Student: What surface does the binder cover on this target, the cobalamin biosynthesis protein CbiX from Pseudomonadota?

Target: MDSAVILFAHGARDPQWRQPFEAMRLSVAERLAGVRVELAFLELMEPTLEDAMARLAGEGVTRVTLVPLFLAPGGHLRHDLPALLKALSARYPRVSVRVAPALGEAEGLRAAIAEWVCAQHFRS

Starting binder: SESIREFLRRAKKWLRDYIEDIEEEDDDDDDDDGEEERRDRLEDFLDSLLLQFLMNNGGLHDAVVDAIVANQ

Modelled complex:
């Protein structure tokens, strides 16, 4: 496989925190035939983004799409992620990295939230 | 999936644990820049808590997956 998706999430100390993200990784992997789908964490959990990039590069991946699992990233992520990606791109020059929009920018998710709200009205 | 009450109990614990983690990292750094950094980190953690809540609803799990796949 020459392409991969990294689902990039915030970590937490409790291992149970990981479970919904791992379920999502499996669901995405089932939908993206021929694409490796990996989960990586900003902090407090492994693999880190650096760990995931090292492994994918070592396995011959040349194209990575980074998907931030955040609705509206705050100042810490907005400042730190570009710096981290610049360093990773310099370290792995044969790997092309594209950053997808954050989930809150996805029209499909916005529409699904609206449908969920509408469904609550009709259930009452 | 888990009830809202069960989720909130875990979310309170996760939040408390994260606040402790970022405060321990910054014991030596109490200036305004350090406090702004902790606030920014907390905002990103809260974003992820909200996402966890959305994914805990099975219909919104699928919507999140669809949004990810559509951006590929």
């Amino acid at each position: 496989m020459d392409s991969a998706v990294i689902l990039f999430a915030h970590g937490a100390r409790d291992p149970q925190w990981r479970q919904p993200f791992e379920a999502m990784r499996l669901s995405v992997a089932e939908r993206l035939a021929g694409v490796r789908v990996e989960l990586a964490f900003l902090e407090l959990m492994e693999p880190t983004l650096e760990d995931a990039m090292a492994r994918l590069a070592g396995e011959g991946v040349t194209r990575v799409t980074l998907v931030p699992l955040f609705l509206a990233p705050g100042g810490h992520l907005r400042h730190d992620l570009p710096a981290l990606l610049k360093a990773l791109s310099a370290r792995y020059p044969r790997v092309s990295v594209r950053v997808a929009p954050a989930l809150g920018e996805a029209e499909g998710l916005r529409a699904a939230i609206a449908e969920w709200v509408c469904a609550q009205h009709f259930r009452s | 999936s888990e009830s809202i009450r069960e989720f909130l109990r875990r979310a309170k614990k996760w939040l408390r644990d994260y606040i402790e983690d970022i405060e321990e990292e910054d014991d030596d750094d109490d200036d305004d820049d350090g406090e702004e950094e902790r606030r920014d980190r907390l905002e990103d953690f809260l974003d992820s808590l909200l996402l966890q809540f959305l994914m805990n609803n099975g219909g919104l799990h699928d919507a999140v997956v669809d949004a990810i796949v559509a951006n590929q």

Tutor: The binder's first helix meets the target's polar Arg13, Asp14 and Glu43. Its second runs past the target's Trp17 and the loop around Phe70, and its third covers a greasy patch around Met24 and Val28. All structures and binding effects here are computed estimates, untested by experiment.

Student: Is D47Y+A67F predicted to harm binding?

Tutor: No, it is neutral. Binder Tyr47 spreads along the target's Phe70 to Gly74 but loses aspartate's hydrogen bond to the Ala72 backbone, while binder Phe67 reaches target Leu103. Added surface may merely offset lost bonding. The starting design remains the running best.

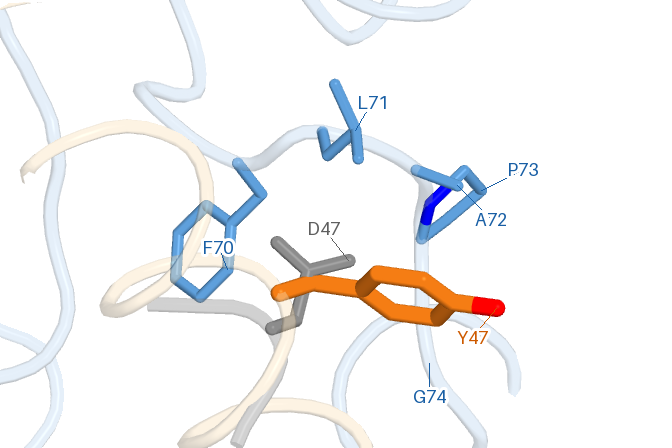
D47Y beside target Phe70 to Gly74, with the old side chain gray, the new one orange and target residues blue. Each close-up shows one of several predicted models, with close polar atoms joined by dashes; the description keeps to bonds found in a majority of the models.

Student: Does R10M+L54M+L60Y bind more or less avidly in the predictions?

Tutor: About equally, so it is set aside. Binder Met10 and Met54 keep their predecessors' target partners, Gln16 and Leu71, and Tyr60 simply trades the target's Ala112 for Ile113.

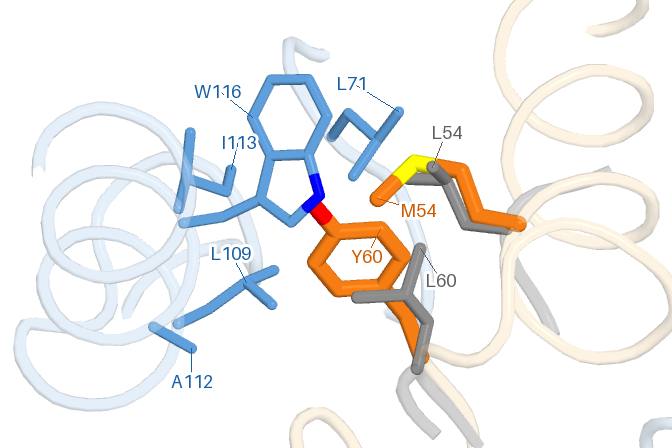
L60Y and L54M near target Leu71, Ala112 and Ile113.

Student: Would one expect D44L+Q52I to bind less well than the running best?

Tutor: No, better binding is expected, and both changes carry forward. Binder Asp44 hydrogen-bonded to the backbone of target Gly74 and Leu77; leucine instead nestles against His10, Phe70, Pro73 and Leu77. Binder Ile52 gives up a hydrogen bond to target Trp17 but still touches it, Pro20 and Phe21. Burying polar groups costs them their water, so these largely nonpolar surroundings probably favor hydrocarbon.

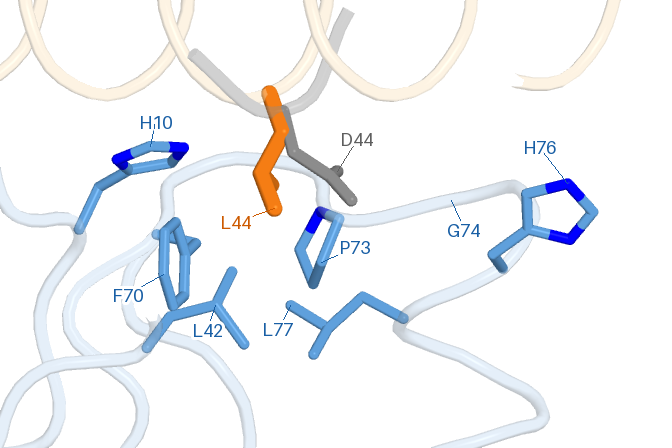
D44L among target His10, Phe70, Pro73 and Leu77.

Student: Is Y18R+S48F deleterious in the predictions?

Tutor: Yes, severely, and it is dropped. Binder Tyr18 lay against and hydrogen-bonded to target His10 and Glu43, also touching Leu44; arginine keeps only a salt bridge to Glu43. Binder Phe48 pushes toward the target's Ala9 to Ala12, where the small serine just touched Trp17. Losing the ring, crowding that loop, or both could be responsible.

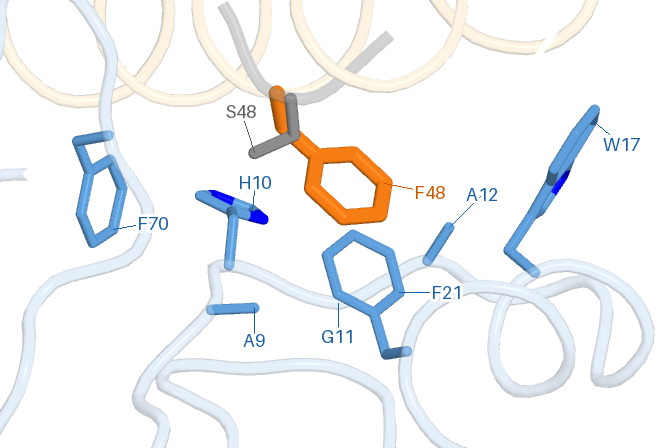
S48F near target Ala9 to Ala12, Trp17 and Phe21.

Student: Is I52Q+N56R modelled as more or less avid?

Tutor: Equally avid, so the running best stands. Binder Gln52 regains its hydrogen bond to the target's Trp17 backbone but loses Pro20 and Phe21, while Arg56 bonds to the target's Gln16 backbone and covers Pro20. This hints that Leu44 drove the earlier gain, though Arg56 could be compensating.

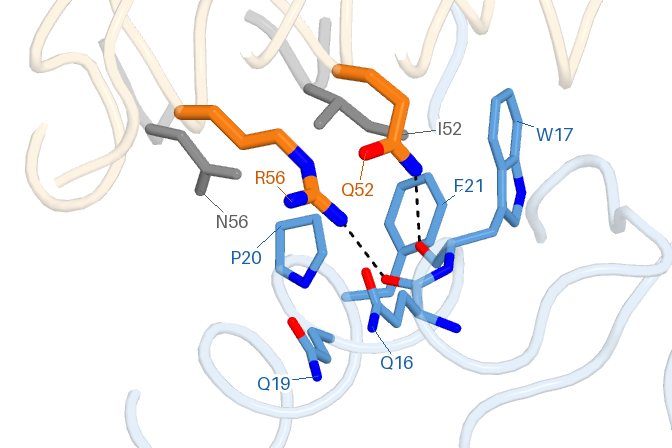
I52Q and N56R by target Gln16, Trp17 and Pro20.

Student: Is Y18R+A67S expected to bind less well than the running best?

Tutor: Yes, it is predicted to bind far less well, and neither change stays. Binder Ser67 adds a hydrogen bond to the target's Leu109 backbone. Arg18 pairs with target Glu43 and touches Leu44 but again abandons His10. Two large losses now share Y18R, suggesting that a salt bridge cannot replace the tyrosine's flat ring and hydroxyl.

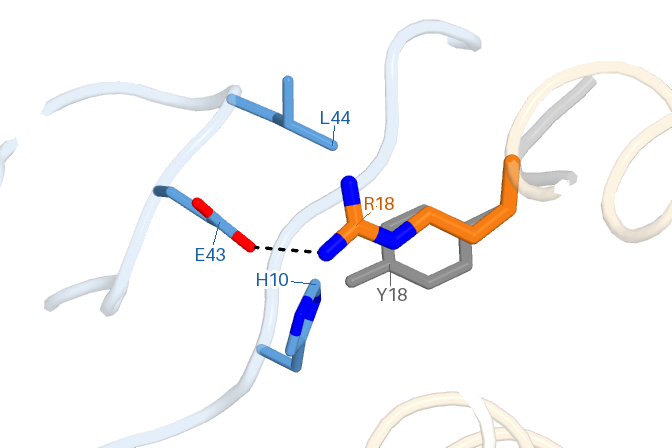
Y18R facing target His10, Glu43 and Leu44.

Student: Is E37L+D66A computed to be harmful?

Tutor: No, neutral, and it is not kept. Binder Leu37 rests on target His76, which glutamate only grazed, while Ala66 forfeits a salt bridge to target Arg31. Either both effects are small or they cancel.

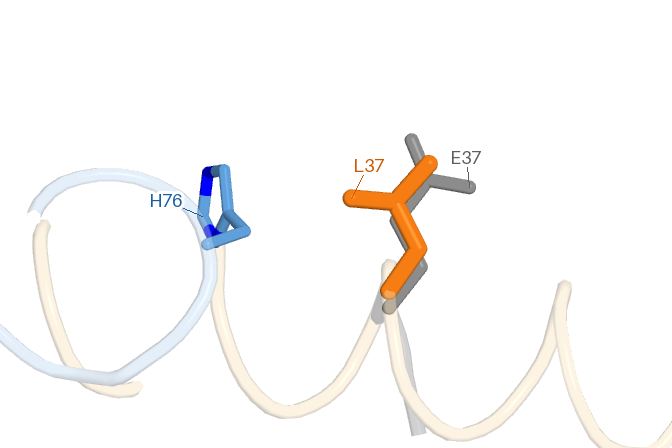
E37L next to target His76.

Student: How does the predicted avidity of Y18A+L44Y+N57Q compare?

Tutor: It is much lower, so the running best holds. Binder Ala18 makes no lasting contact. Tyr44 trades target Pro73 for His76, and Gln57 newly reaches target Trp116. The bulkier residue at 44 may contribute, but removing Tyr18 is the common thread in the large losses.

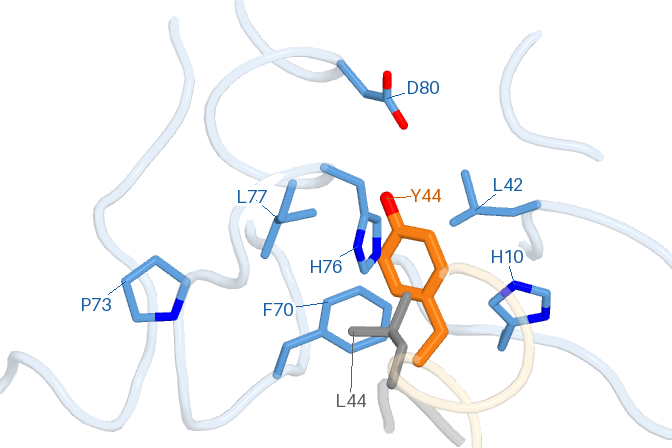
L44Y among target His10, Phe70, His76 and Leu77.

Student: Should D40E+V65A+N71Q be expected to bind less well?

Tutor: No, the prediction improves, and this becomes the running best. Binder Glu40 hydrogen-bonds to the backbone of target His76, a residue aspartate merely touched. Gln71 retains the backbone bond to target Arg98 and adds Ala100. Ala65 exchanges target Ser27 and Val28 for Arg31, which also gains a salt bridge from binder Asp62. Longer reach and a resettled third helix may both help; no change can be credited alone.

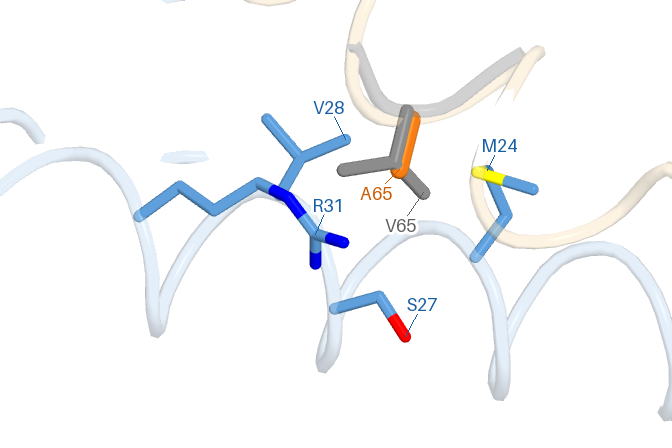
V65A near target Ser27, Val28 and Arg31.

Student: Is R10Q+E37D predicted to be deleterious?

Tutor: No, neutral, and it is left behind. Binder Gln10 gains a hydrogen bond to target Asp14, while Asp37 loses a faint contact with target His76. Both positions seem peripheral.

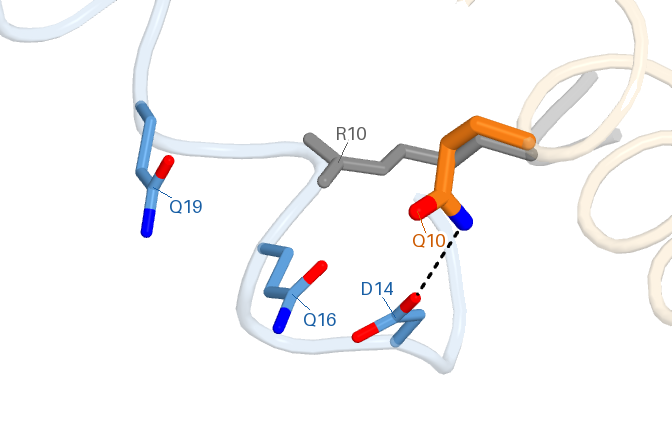
R10Q near target Asp14, Gln16 and Gln19.

Student: Does R10L+K13A+E20D bind more or less avidly, as modelled?

Tutor: Equally, so nothing carries over. Binder Leu10 skims target Gln16 as arginine did, Ala13 leaves target Asp14, and the shorter Asp20 loses the salt bridge to target Arg13. That bridge may be dispensable because binder Asp17 and Asp21 also pair with Arg13.

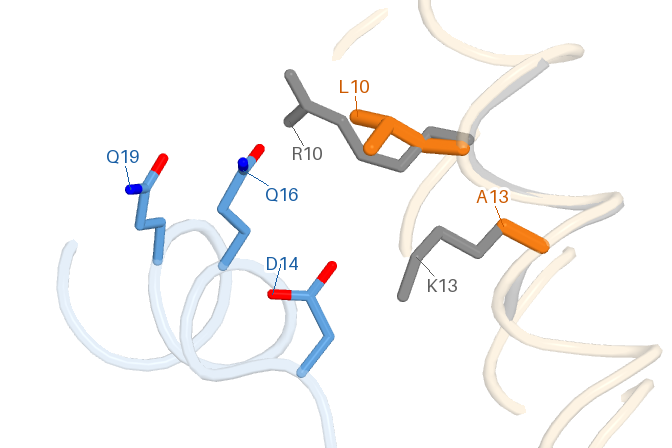
R10L and K13A near target Asp14 and Gln16.

Student: Would one expect L44M+L49M to bind less well?

Tutor: No, comparable binding is predicted, and the leucines stay. Binder Met44 keeps target Phe70 while exchanging His10 and Pro73 for His76 and Leu77; Met49 still meets target Trp17. Both sites appear to accept another flexible, nonpolar side chain.

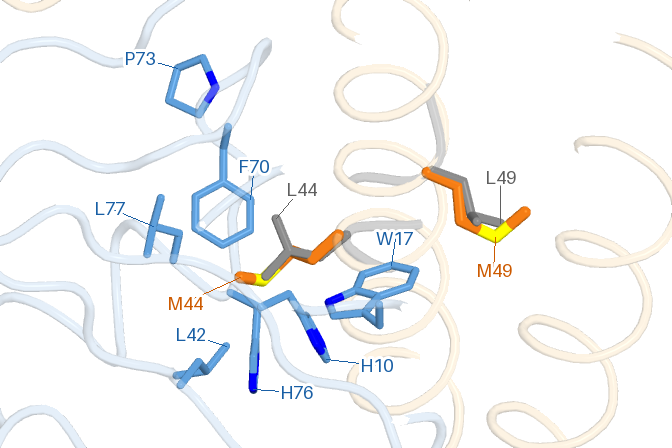
L44M and L49M with target Trp17, Phe70, His76 and Leu77.

Student: Does E20V+I68V hurt predicted binding?

Tutor: No, it is neutral and is not adopted. Binder Val20 cannot pair with target Arg13. Val68 keeps the target's Val28 and Val67 but loses Leu7, Met24 and Leu69. The contacts do not explain why this costs so little.

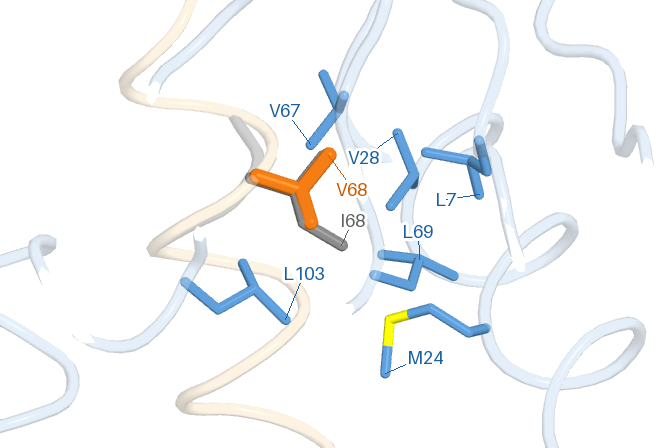
I68V among target Leu7, Met24, Val28 and Val67.

Student: Is V64I+A67R computed to be more or less avid?

Tutor: About as avid, leaving the running best in place. Binder Ile64 keeps target Met24 and Leu109, while contact with Leu103 passes to binder Ile68. Arg67, like alanine, only brushes the surface around target Ala106, which may explain that position's tolerance.

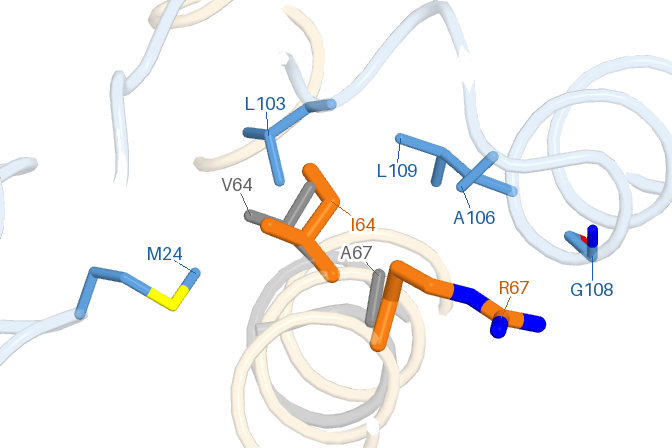
V64I and A67R near target Met24, Ala106 and Leu109.

Student: Would one expect S3E+D17E+L49I to weaken binding?

Tutor: No, similar binding is expected, and it is set aside. Binder position 3 stays off the interface, and Ile49 still meets target Trp17. Glu17 loses aspartate's salt bridge to target Arg13, while binder Lys13 gains one with target Asp14. Charge pairs here appear interchangeable.

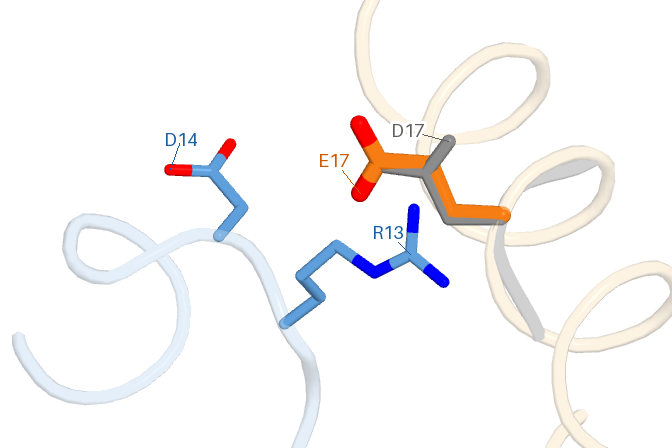
D17E beside target Arg13 and Asp14.

Student: Is L50V+D62E+Q71W deleterious according to the predictions?

Tutor: No, neutral, so it is not retained. Binder Val50 and Glu62 preserve contact with target Leu71 and Arg31, respectively. Trp71 lies over target Ala100 and Pro101 but loses the backbone bond to Arg98, perhaps an even trade.

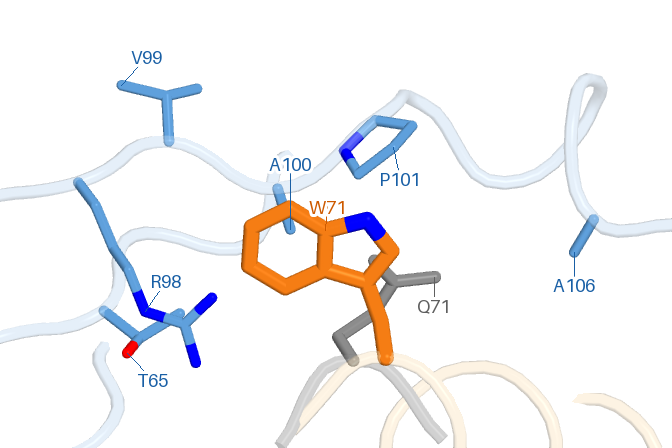
Q71W near target Arg98, Ala100 and Pro101.

Student: Is E20S+F45H+D62N predicted to bind more or less avidly?

Tutor: Less avidly, and it is discarded. Binder Ser20 loses target Arg13, and Asn62 turns the salt bridge with target Arg31 into a hydrogen bond. His45 keeps phenylalanine's target neighbors, His10, Ala12 and Trp17, and even hydrogen-bonds to His10. Other replacements at 20 were tolerated, so suspicion falls on burying a more polar ring at 45 or removing the charge at 62.

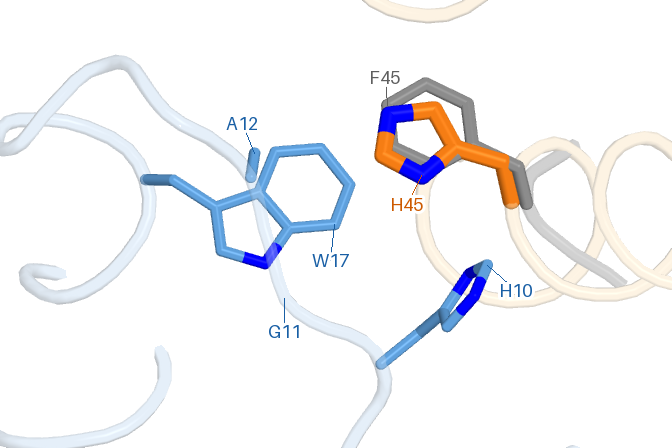
F45H against target His10, Ala12 and Trp17.

Student: Would one expect R10L+S48A+V64I to bind less well?

Tutor: No, comparable binding is predicted, and the running best stays. Binder Leu10 again skims target Gln16, and Ile64 again keeps target Met24 and Leu109. Ala48 touches target Trp17 just as serine did, suggesting that the hydroxyl is unnecessary.

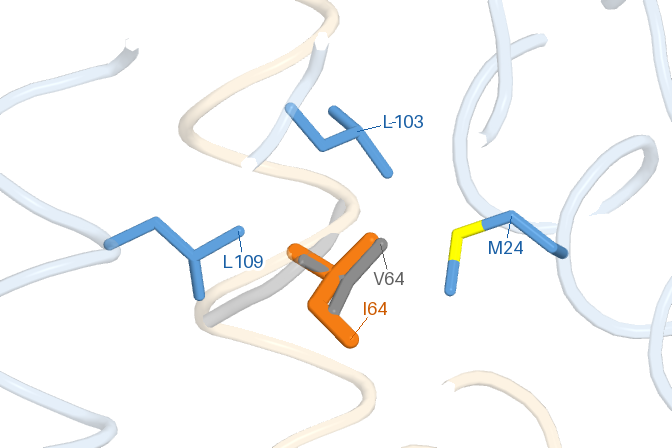
V64I among target Met24, Leu103 and Leu109.

Student: Which design is best overall?

Tutor: The one carrying D40E+D44L+Q52I+V65A+N71Q. It has a confidently modelled interface and is predicted to bind far better than the start.

Final binder: SESIREFLRRAKKWLRDYIEDIEEEDDDDDDDDGEEERRERLELFLDSLLLIFLMNNGGLHDAVADAIVAQQ

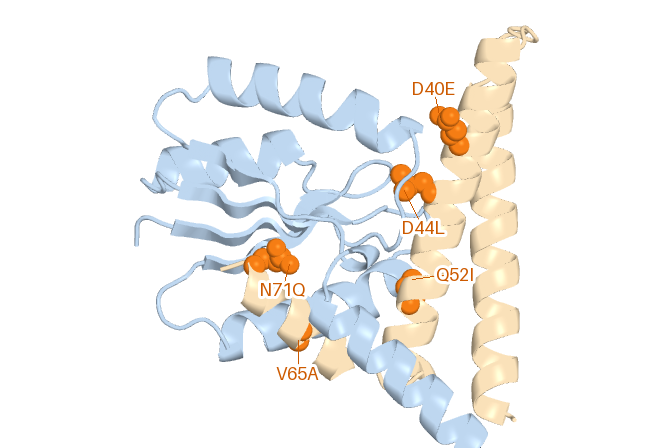
The final complex, with the target pale blue, the binder pale orange and side chains that differ from the start as orange spheres.

Student: What does this target want from a binder?

Tutor: The predictions favor tyrosine at binder position 18, against target His10, Glu43 and Leu44. Every variant lacking it fared far worse, though each carried other changes. They also favor a nonpolar second helix: leucine or methionine at 44 by target Phe70, and probably phenylalanine at 45 and a small residue at 48 by target Trp17, with Ile52 alongside.

On the third helix, aliphatic residues at binder 64 and 68 suit the patch around target Met24 and Val28, and an acid at 62 suits target Arg31. Glu40, Ala65 and Gln71 are favored as a group, while binder positions 10, 20, 37 and 67 are permissive. The predictions argue against replacing Tyr18 and, less firmly, against bulk at 48, a polar ring at 45 or losing the charge at 62.